# Nanobody substitutions against bacterial flavoredoxin

Target, bacterial flavoredoxin: MTVDKIPDEAIVIRGGRNRPEDIERGFGTHPSGVTGISVESAIGLSIEQLAAKIPHGQIGVTSVGAVRASGGDVIRTSGRSPSHATLTGLTPQQISSLLTPTIANPAKAN

Starting nanobody, numbered sequentially along the chain: QVQLQESGGGLVQAGGSLRLSCAASGNSYDLIIMGWYRQAPGKEREFVAAILFNGIANYADSVKGRFTISRDNAKNTVYLQMNSLKPEDTAVYYCASGGGRYWGQGTQVTVSS

Co-folded model of the target and the binder:
Amino acid sequence: MTVDKIPDEAIVIRGGRNRPEDIERGFGTHPSGVTGISVESAIGLSIEQLAAKIPHGQIGVTSVGAVRASGGDVIRTSGRSPSHATLTGLTPQQISSLLTPTIANPAKAN
Amino acid sequence: QVQLQESGGGLVQAGGSLRLSCAASGNSYDLIIMGWYRQAPGKEREFVAAILFNGIANYADSVKGRFTISRDNAKNTVYLQMNSLKPEDTAVYYCASGGGRYWGQGTQVTVSS
Repeated sequence: MTVDKIPDEAIVIRGGRNRPEDIERGFGTHPSGVTGISVESAIGLSIEQLAAKIPHGQIGVTSVGAVRASGGDVIRTSGRSPSHATLTGLTPQQISSLLTPTIANPAKAN
Repeated sequence: QVQLQESGGGLVQAGGSLRLSCAASGNSYDLIIMGWYRQAPGKEREFVAAILFNGIANYADSVKGRFTISRDNAKNTVYLQMNSLKPEDTAVYYCASGGGRYWGQGTQVTVSS
């Protein structure tokens, strides 16, 4: 089975407060050439499963569809996890708006 | 364990309106993102609309301006208001949550010319 494009319904998460300055500090270019920020995204996994190795007490949550509706994209890129992806094509302010308000990291409850 | 129950489908004349409902139960984390998909006979299932817990919504281009997704978090219910319906909107409409992990059984929408 080939997953070339992450479907619109897929969850996108990123650890931390995700304020615009936090997003800007995290901007970079993945070795594949995609410029943006690292996120976790997959279908078939719960938010708890996606967040399992995120150390932060807070996470931002959005969807691939919401990113695309804003003019960006979520591209599968290699990383430490099979759910690693790069959110690209948006400004730090746009990304922050999609990932806030944050919620408690369910993998770090208590 | 999320359970999703669609309702509100039916037969409607072109140009008419329908409102679909999806009543959900389950863990609140599994209901953060909820959406609607549709499948017409002989076609692949396609995305229609999705909404996050905070009200951010997105739509397929084919329905923008005609369909509105909304949610009532107190009732764990998501709605799809479908206006200006066309024969091309005829399909079984499915509610989904959990990033595609949970699906309802579907409700038929038929738009006659």

All structures and binding outcomes here are computational predictions, and none has been measured.

## Step 1: R101S

R101S in the binder's CDR3 comes out far behind the starting design in the prediction. The arginine lies along target G44, L45 and S46, whereas the serine variant cannot be placed reliably on the target. Serine is probably too short to cover this loop as the long arginine side chain does, and the starting design remains the parent sequence.

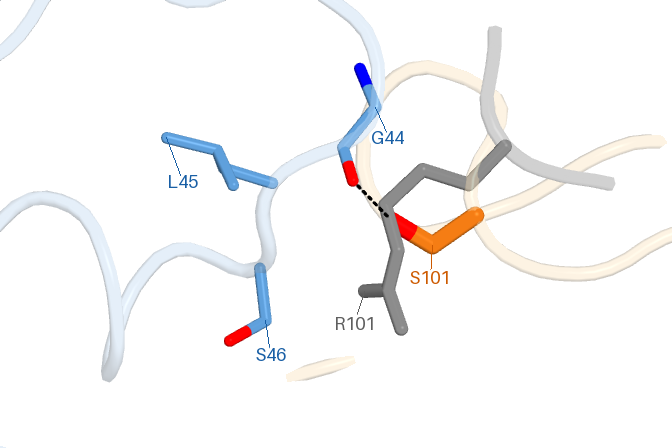
R101S beside target G44, L45 and S46, with the old side chain in gray, the new one in orange and target residues in blue. Here and below, any dashes link polar atoms that lie close in one sampled model; the text counts only contacts that most of the models share.

## Step 2: L52F, N58S, R101E

The calculation strongly disfavors L52F, N58S and R101E together. In the parent's CDR2, L52 rests against target T62, while N58 meets target G65 and A66 and hydrogen-bonds to the G65 backbone. These substitutions enlarge the first residue, shorten the second and reverse the charge beside target G44 to S46. The variant has no dependable docked structure, and the loss cannot be assigned to any one change.

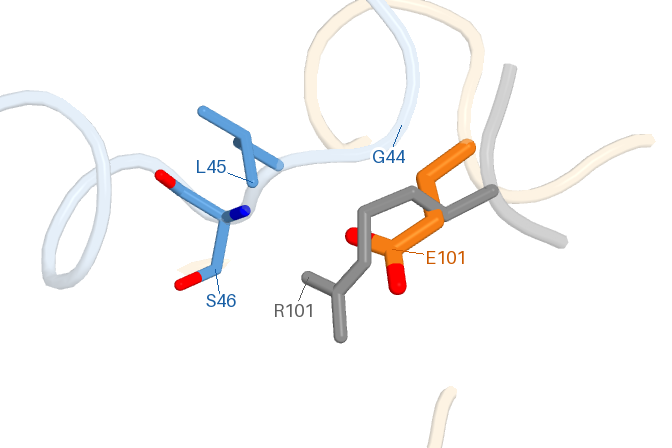
R101E with target G44, L45 and S46.

## Step 3: G98R

With G98R in CDR3, the nanobody is predicted to bind much worse. The glycine only grazes target I11 and L45, and its replacement leaves the binding geometry uncertain. A long, charged side chain may be hard to accommodate so close to these hydrophobic residues.

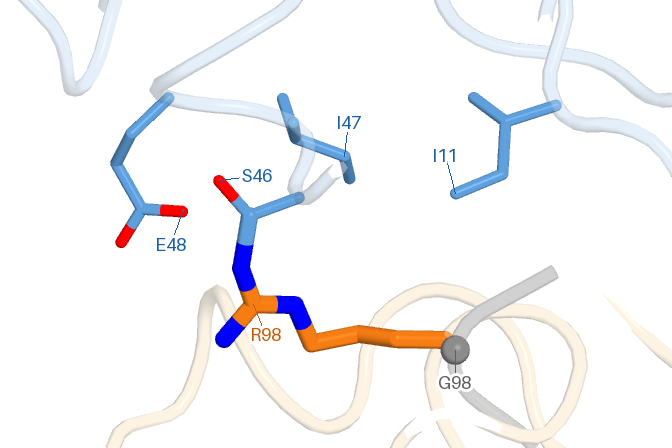
G98R near target I11, S46, I47 and E48.

## Step 4: N54L

N54L in CDR2 falls far behind in the prediction. The asparagine sits at the margin of the interface, brushing target T100 and P101, yet the leucine variant finds no convincing placement. Such faint contacts do not explain so large a loss.

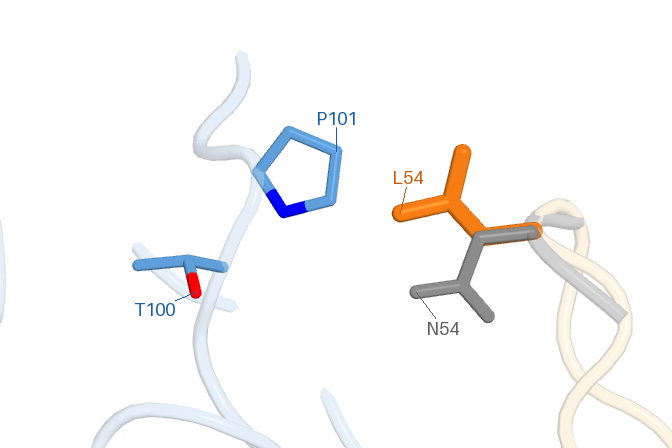
N54L near target T100 and P101, with the variant superimposed on the earlier design's pose.

## Step 5: G99I

G99I is heavily disfavored by the calculation. This CDR3 glycine passes lightly over target E9, I11, I43 and G44, and with isoleucine the complex is no longer well defined. A branched side chain could crowd the target or restrict a backbone shape that glycine allows. The parent sequence is still the starting design.

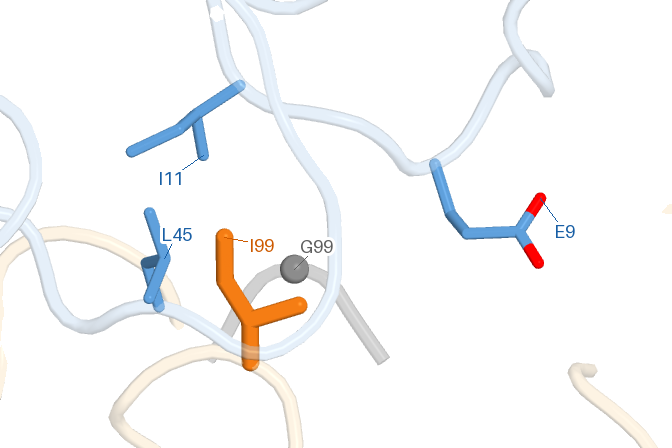
G99I with target E9, I11 and L45.

## Step 6: L52K, N58F, R101L

L52K, N58F and R101L together come out far ahead in the prediction. Where L52 simply rested on target T62, K52 hydrogen-bonds to the backbone of target V61, L98 and T100. Lysine suits such a site because its flexible chain can carry an ammonium group into a cluster of carbonyl oxygens.

Binder F58 gives up the hydrogen bond to target G65 but lays its ring against target A66 and L98, a nonpolar helical surface. Binder L101 keeps contact with target G44 and S46, so a positive charge appears unnecessary there. Elsewhere, binder I32 reaches target I103 and binder G100 gains a backbone hydrogen bond with target E9, while binder I33 loses target I11. The substitutions share the credit, and all three enter the parent sequence.

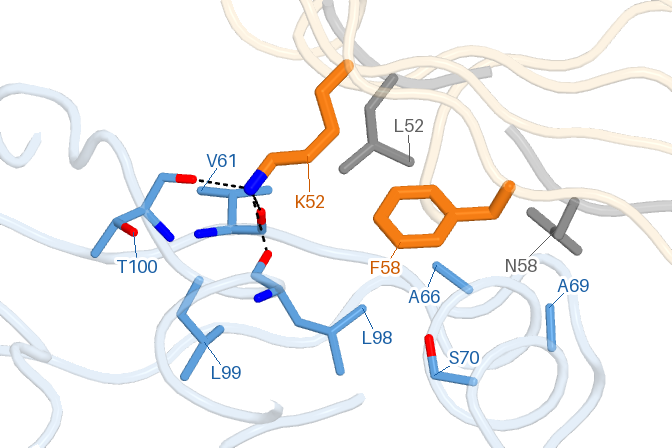
L52K and N58F with target V61, A66, A69, S70, L98, L99 and T100.

## Step 7: I32P

The CDR1 substitution I32P is predicted to bind worse than the new parent. Proline meets the same hydrophobic target residues as isoleucine: I47, V61 and I103. The losses lie elsewhere, as binder Y29 leaves target I103 and the backbone bond between binder G100 and target E9 disappears. Proline's constrained backbone may shift how the loops sit, and the substitution is not kept.

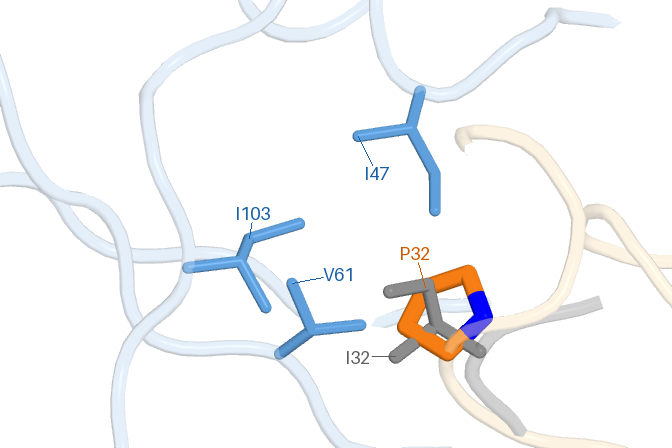
I32P with target I47, V61 and I103.

## Step 8: Y29N, I32P, A50D

The calculation favors the combination of Y29N, I32P and A50D. In CDR2, A50 hardly reached target S63, whereas D50 hydrogen-bonds to it, a natural pairing of carboxylate and hydroxyl. Binder I33 also gains target V61.

Other contacts shrink. Binder N29 does not maintain the tyrosine's contacts with target I103 and P106, binder P32 retains only target I47, and the G100 backbone bond to target E9 is lost. Since I32P alone was disfavored on this same parent, the gain probably involves A50D, Y29N or both. The new hydrogen bond is a plausible cause, though it is not isolated. All three substitutions are carried forward.

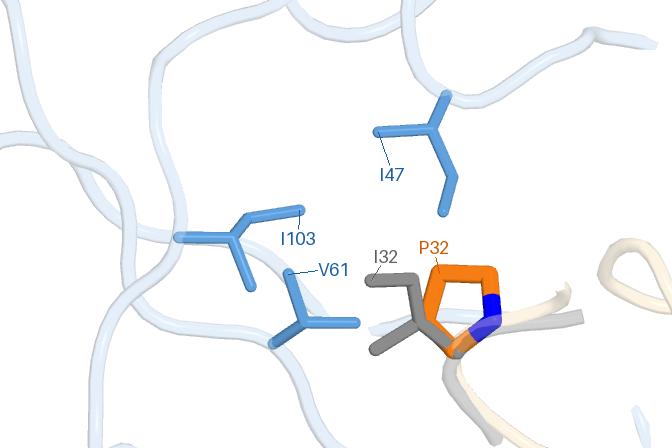
I32P beside target I47, V61 and I103.

## Step 9: D50S, N54Y, L101K

D50S, N54Y and L101K leave the design far behind in the prediction. They remove the carboxylate that bonds to target S63, put a large ring where N54 meets target P101, and restore a charge beside target G44 and S46. No reliable complex emerges, so the three effects cannot be separated.

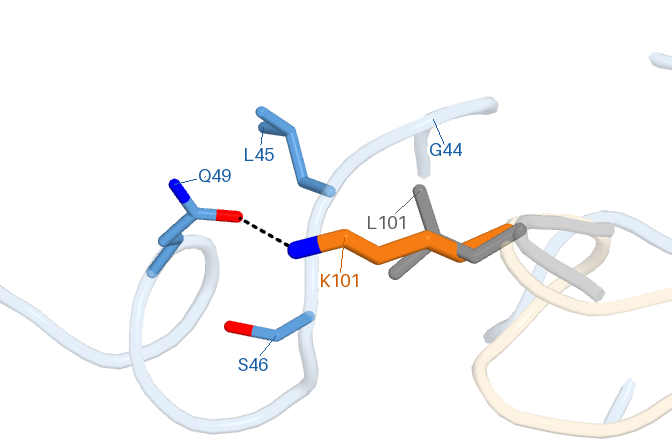
L101K near target G44, L45, S46 and Q49.

## Step 10: P32K

With P32K, the nanobody is predicted to bind better. Proline touched only target I47, while lysine touches both I47 and I103. No salt bridge appears, so the benefit may come from lysine's hydrocarbon stem lying against the isoleucines, or from releasing proline's constraint on CDR1. K32 joins the parent sequence.

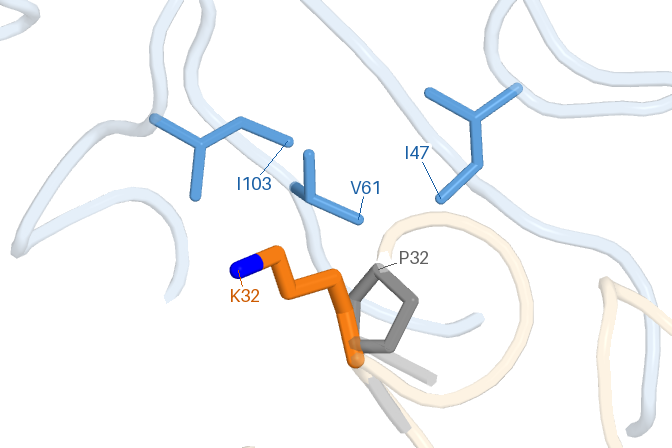
P32K with target I47, V61 and I103.

## Step 11: F58T

F58T is disfavored by the calculation. Threonine still meets target A66 but no longer reaches target L98. This single substitution suggests that the phenyl ring earns its place by spanning both nonpolar residues, and F58 stays.

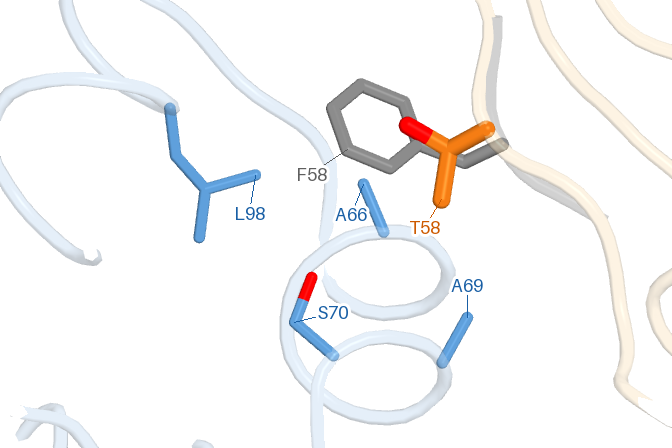
F58T with target A66, A69, S70 and L98.

## Step 12: F58H, G99Y, G100Y

Predicted binding is much worse with F58H, G99Y and G100Y. Histidine offers a smaller, more polar ring to target A66 and L98. The tyrosines add considerable bulk to CDR3, where binder G99 skims target E9, A10, I11 and I43, and binder G100 skims E9. The variant's position on the target is unresolved. Crowding in CDR3 would fit the G99I result, although F58H may contribute too.

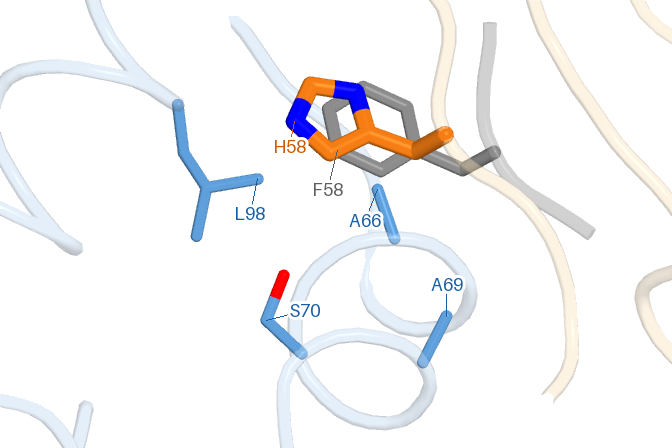
F58H near target A66, A69, S70 and L98.

## Step 13: F53E, F58E, Y59R

The CDR2 set F53E, F58E and Y59R comes out far behind in the prediction. In the parent, F53 covers target P101 and I103, F58 covers target A66 and L98, and Y59 just brushes target A69. The variant yields no trustworthy arrangement. Replacing two rings with carboxylates on nonpolar surfaces is a likely cost, but none of the three changes is isolated.

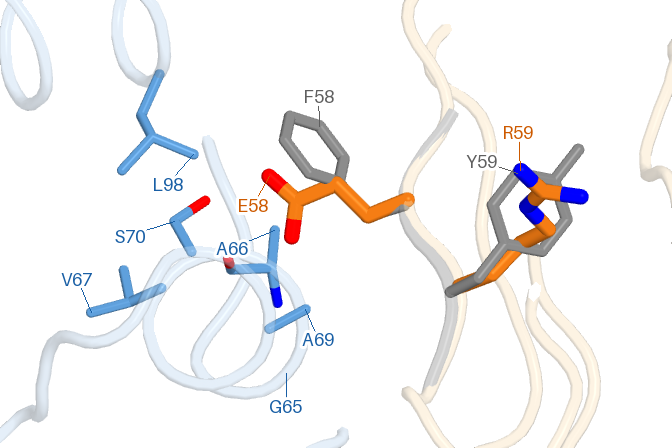
F58E and Y59R near target G65, A66, V67, A69, S70 and L98, with the variant superimposed on the earlier design's pose.

## Step 14: F53V, G98V, G99A

The calculation strongly disfavors F53V, G98V and G99A as a group. CDR3 actually gains contacts: binder V98 meets target I11 and S63, and binder A99 touches I11 and forms backbone hydrogen bonds with target E9 and G44. Binder F47 adds a backbone hydrogen bond to target D8.

Binder V53, however, loses the phenylalanine's hold on target P101 and I103. That loss, strain from replacing the glycines, or both may outweigh the additions. More contacts do not guarantee a better prediction.

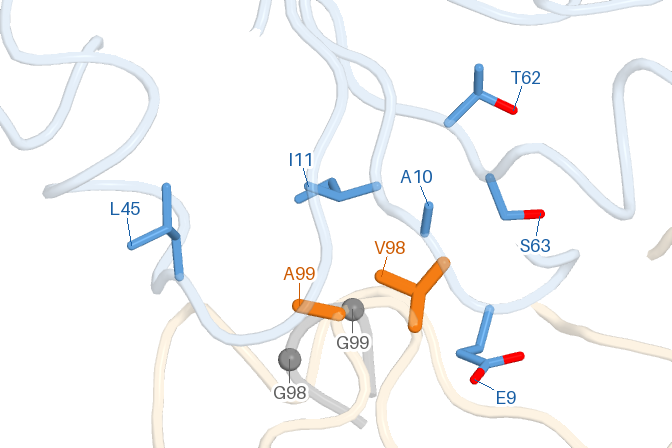
G99A and G98V with target E9, A10, I11, L45, T62 and S63.

## Step 15: F58N

F58N, a return to the starting residue, is predicted to bind worse. Like threonine, asparagine keeps target A66 and loses target L98, and its original hydrogen bond to target G65 does not return. The reversal supports a contribution from N58F to the gain in step 6.

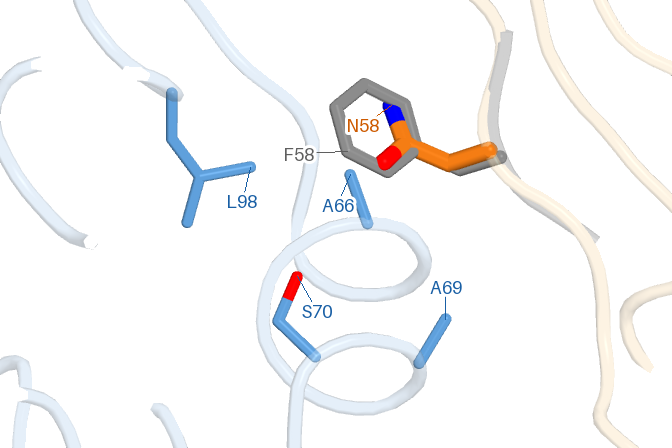
F58N with target A66, A69, S70 and L98.

## Step 16: N54V

N54V comes out about level with the parent sequence in the prediction. Valine touches target P101 as asparagine does, although neighboring binder F53 loses target I103. The amide therefore seems dispensable here. Leucine fared much worse on an earlier parent, which could reflect its shape or the different surrounding sequence. N54 is retained.

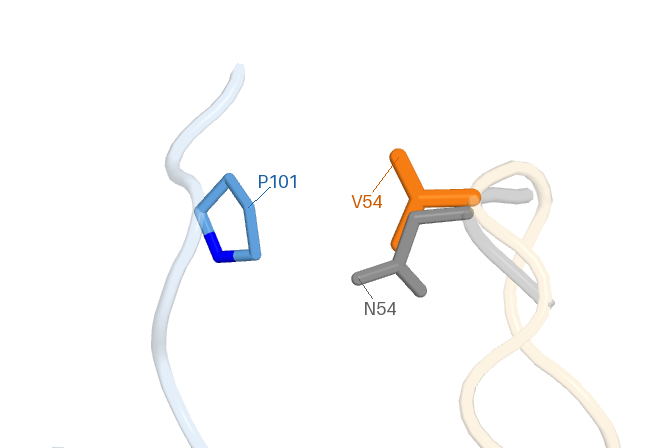
N54V beside target P101.

## Step 17: K52R, G98S, G99E

Together, K52R, G98S and G99E are predicted to bind far worse. Arginine keeps the positive charge but changes partners, bonding to the backbone of target T100 and P101 instead of V61, L98 and T100. Its broad, flat guanidinium group may fit this site less well than lysine's compact tip.

In CDR3, binder S98 forms a backbone hydrogen bond with target I11, while binder E99 touches I11 and makes a backbone bond with target G44. Losing the glycines, or bringing an acid close to target E9, could also be responsible.

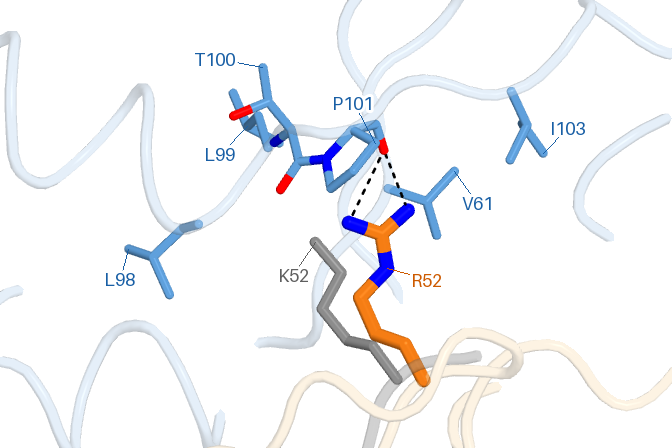
K52R with target V61, L98, L99, T100, P101 and I103.

## Step 18: N29P, F53I, F58W

N29P, F53I and F58W come out behind in the prediction. Binder W58 preserves the contacts with target A66 and L98, and binder P29, like the asparagine before it, remains peripheral. Binder D30 gains contact with target S46 and a hydrogen bond to the target I47 backbone, and binder G99 gains a backbone bond with target E9.

As with valine, isoleucine at binder position 53 fails to stay on target P101 and I103. This is the clearest lost contact, though its cost cannot be separated from the other changes. The parent sequence stands.

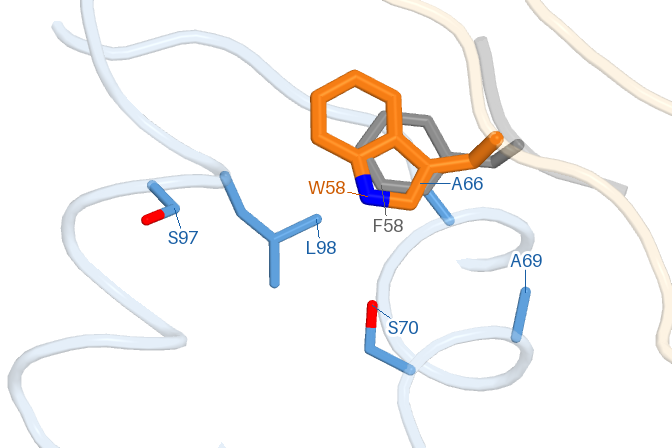
F58W with target A66, A69, S70, S97 and L98.

## The resulting design

The best design is the one from step 10, which differs from the start by Y29N, I32K, A50D, L52K, N58F and R101L. It is predicted to bind far better than the starting nanobody, and its interface is modelled with confidence.

Final sequence: QVQLQESGGGLVQAGGSLRLSCAASGNSNDLKIMGWYRQAPGKEREFVADIKFNGIAFYADSVKGRFTISRDNAKNTVYLQMNSLKPEDTAVYYCASGGGLYWGQGTQVTVSS

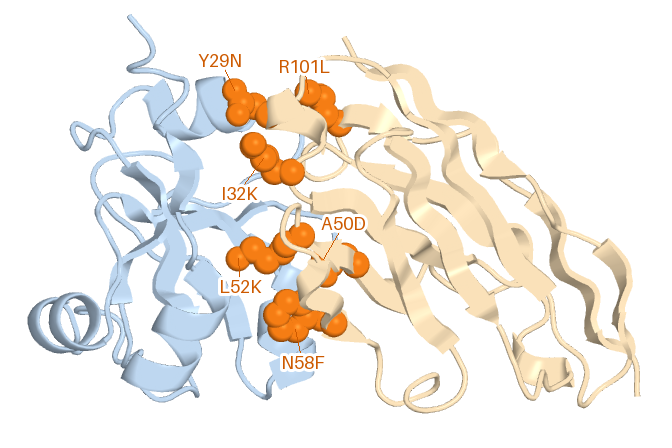
The whole final complex, with the target in pale blue, the binder in pale orange and side chains that differ from the start as orange spheres.

## What the predictions favor against this target

CDR2 carries much of the modelled interface. The predictions favor an aromatic ring at binder position 58 that spans target A66 and L98, the preference best supported by single substitutions. They also favor designs with K52 bonding to the backbone of target V61, L98 and T100, D50 bonding to target S63, and F53 covering target P101 and I103, although these positions were only changed in combinations. Position 54, beside target P101, accepts asparagine or valine.

In CDR1, lysine is favored over proline at position 32, where it reaches target I47 and I103, while binder I33 sits against target I11, V61 and T62. In CDR3, a side chain with a substantial nonpolar portion, such as L101, appears to suit target G44 to S46. The unchanged framework engages the target's acidic loop: binder Y37 meets D8 and E9, binder F47 meets D8 and also G65, binder W103 meets E9, and binder R45 forms a salt bridge with E9.

The predictions argue against small polar residues at binder position 58, serine at 101, and trading away the ring at 53. They also favor keeping the CDR3 glycines, especially G98 and G99: every variant that replaced either came out far behind, even when it added contacts.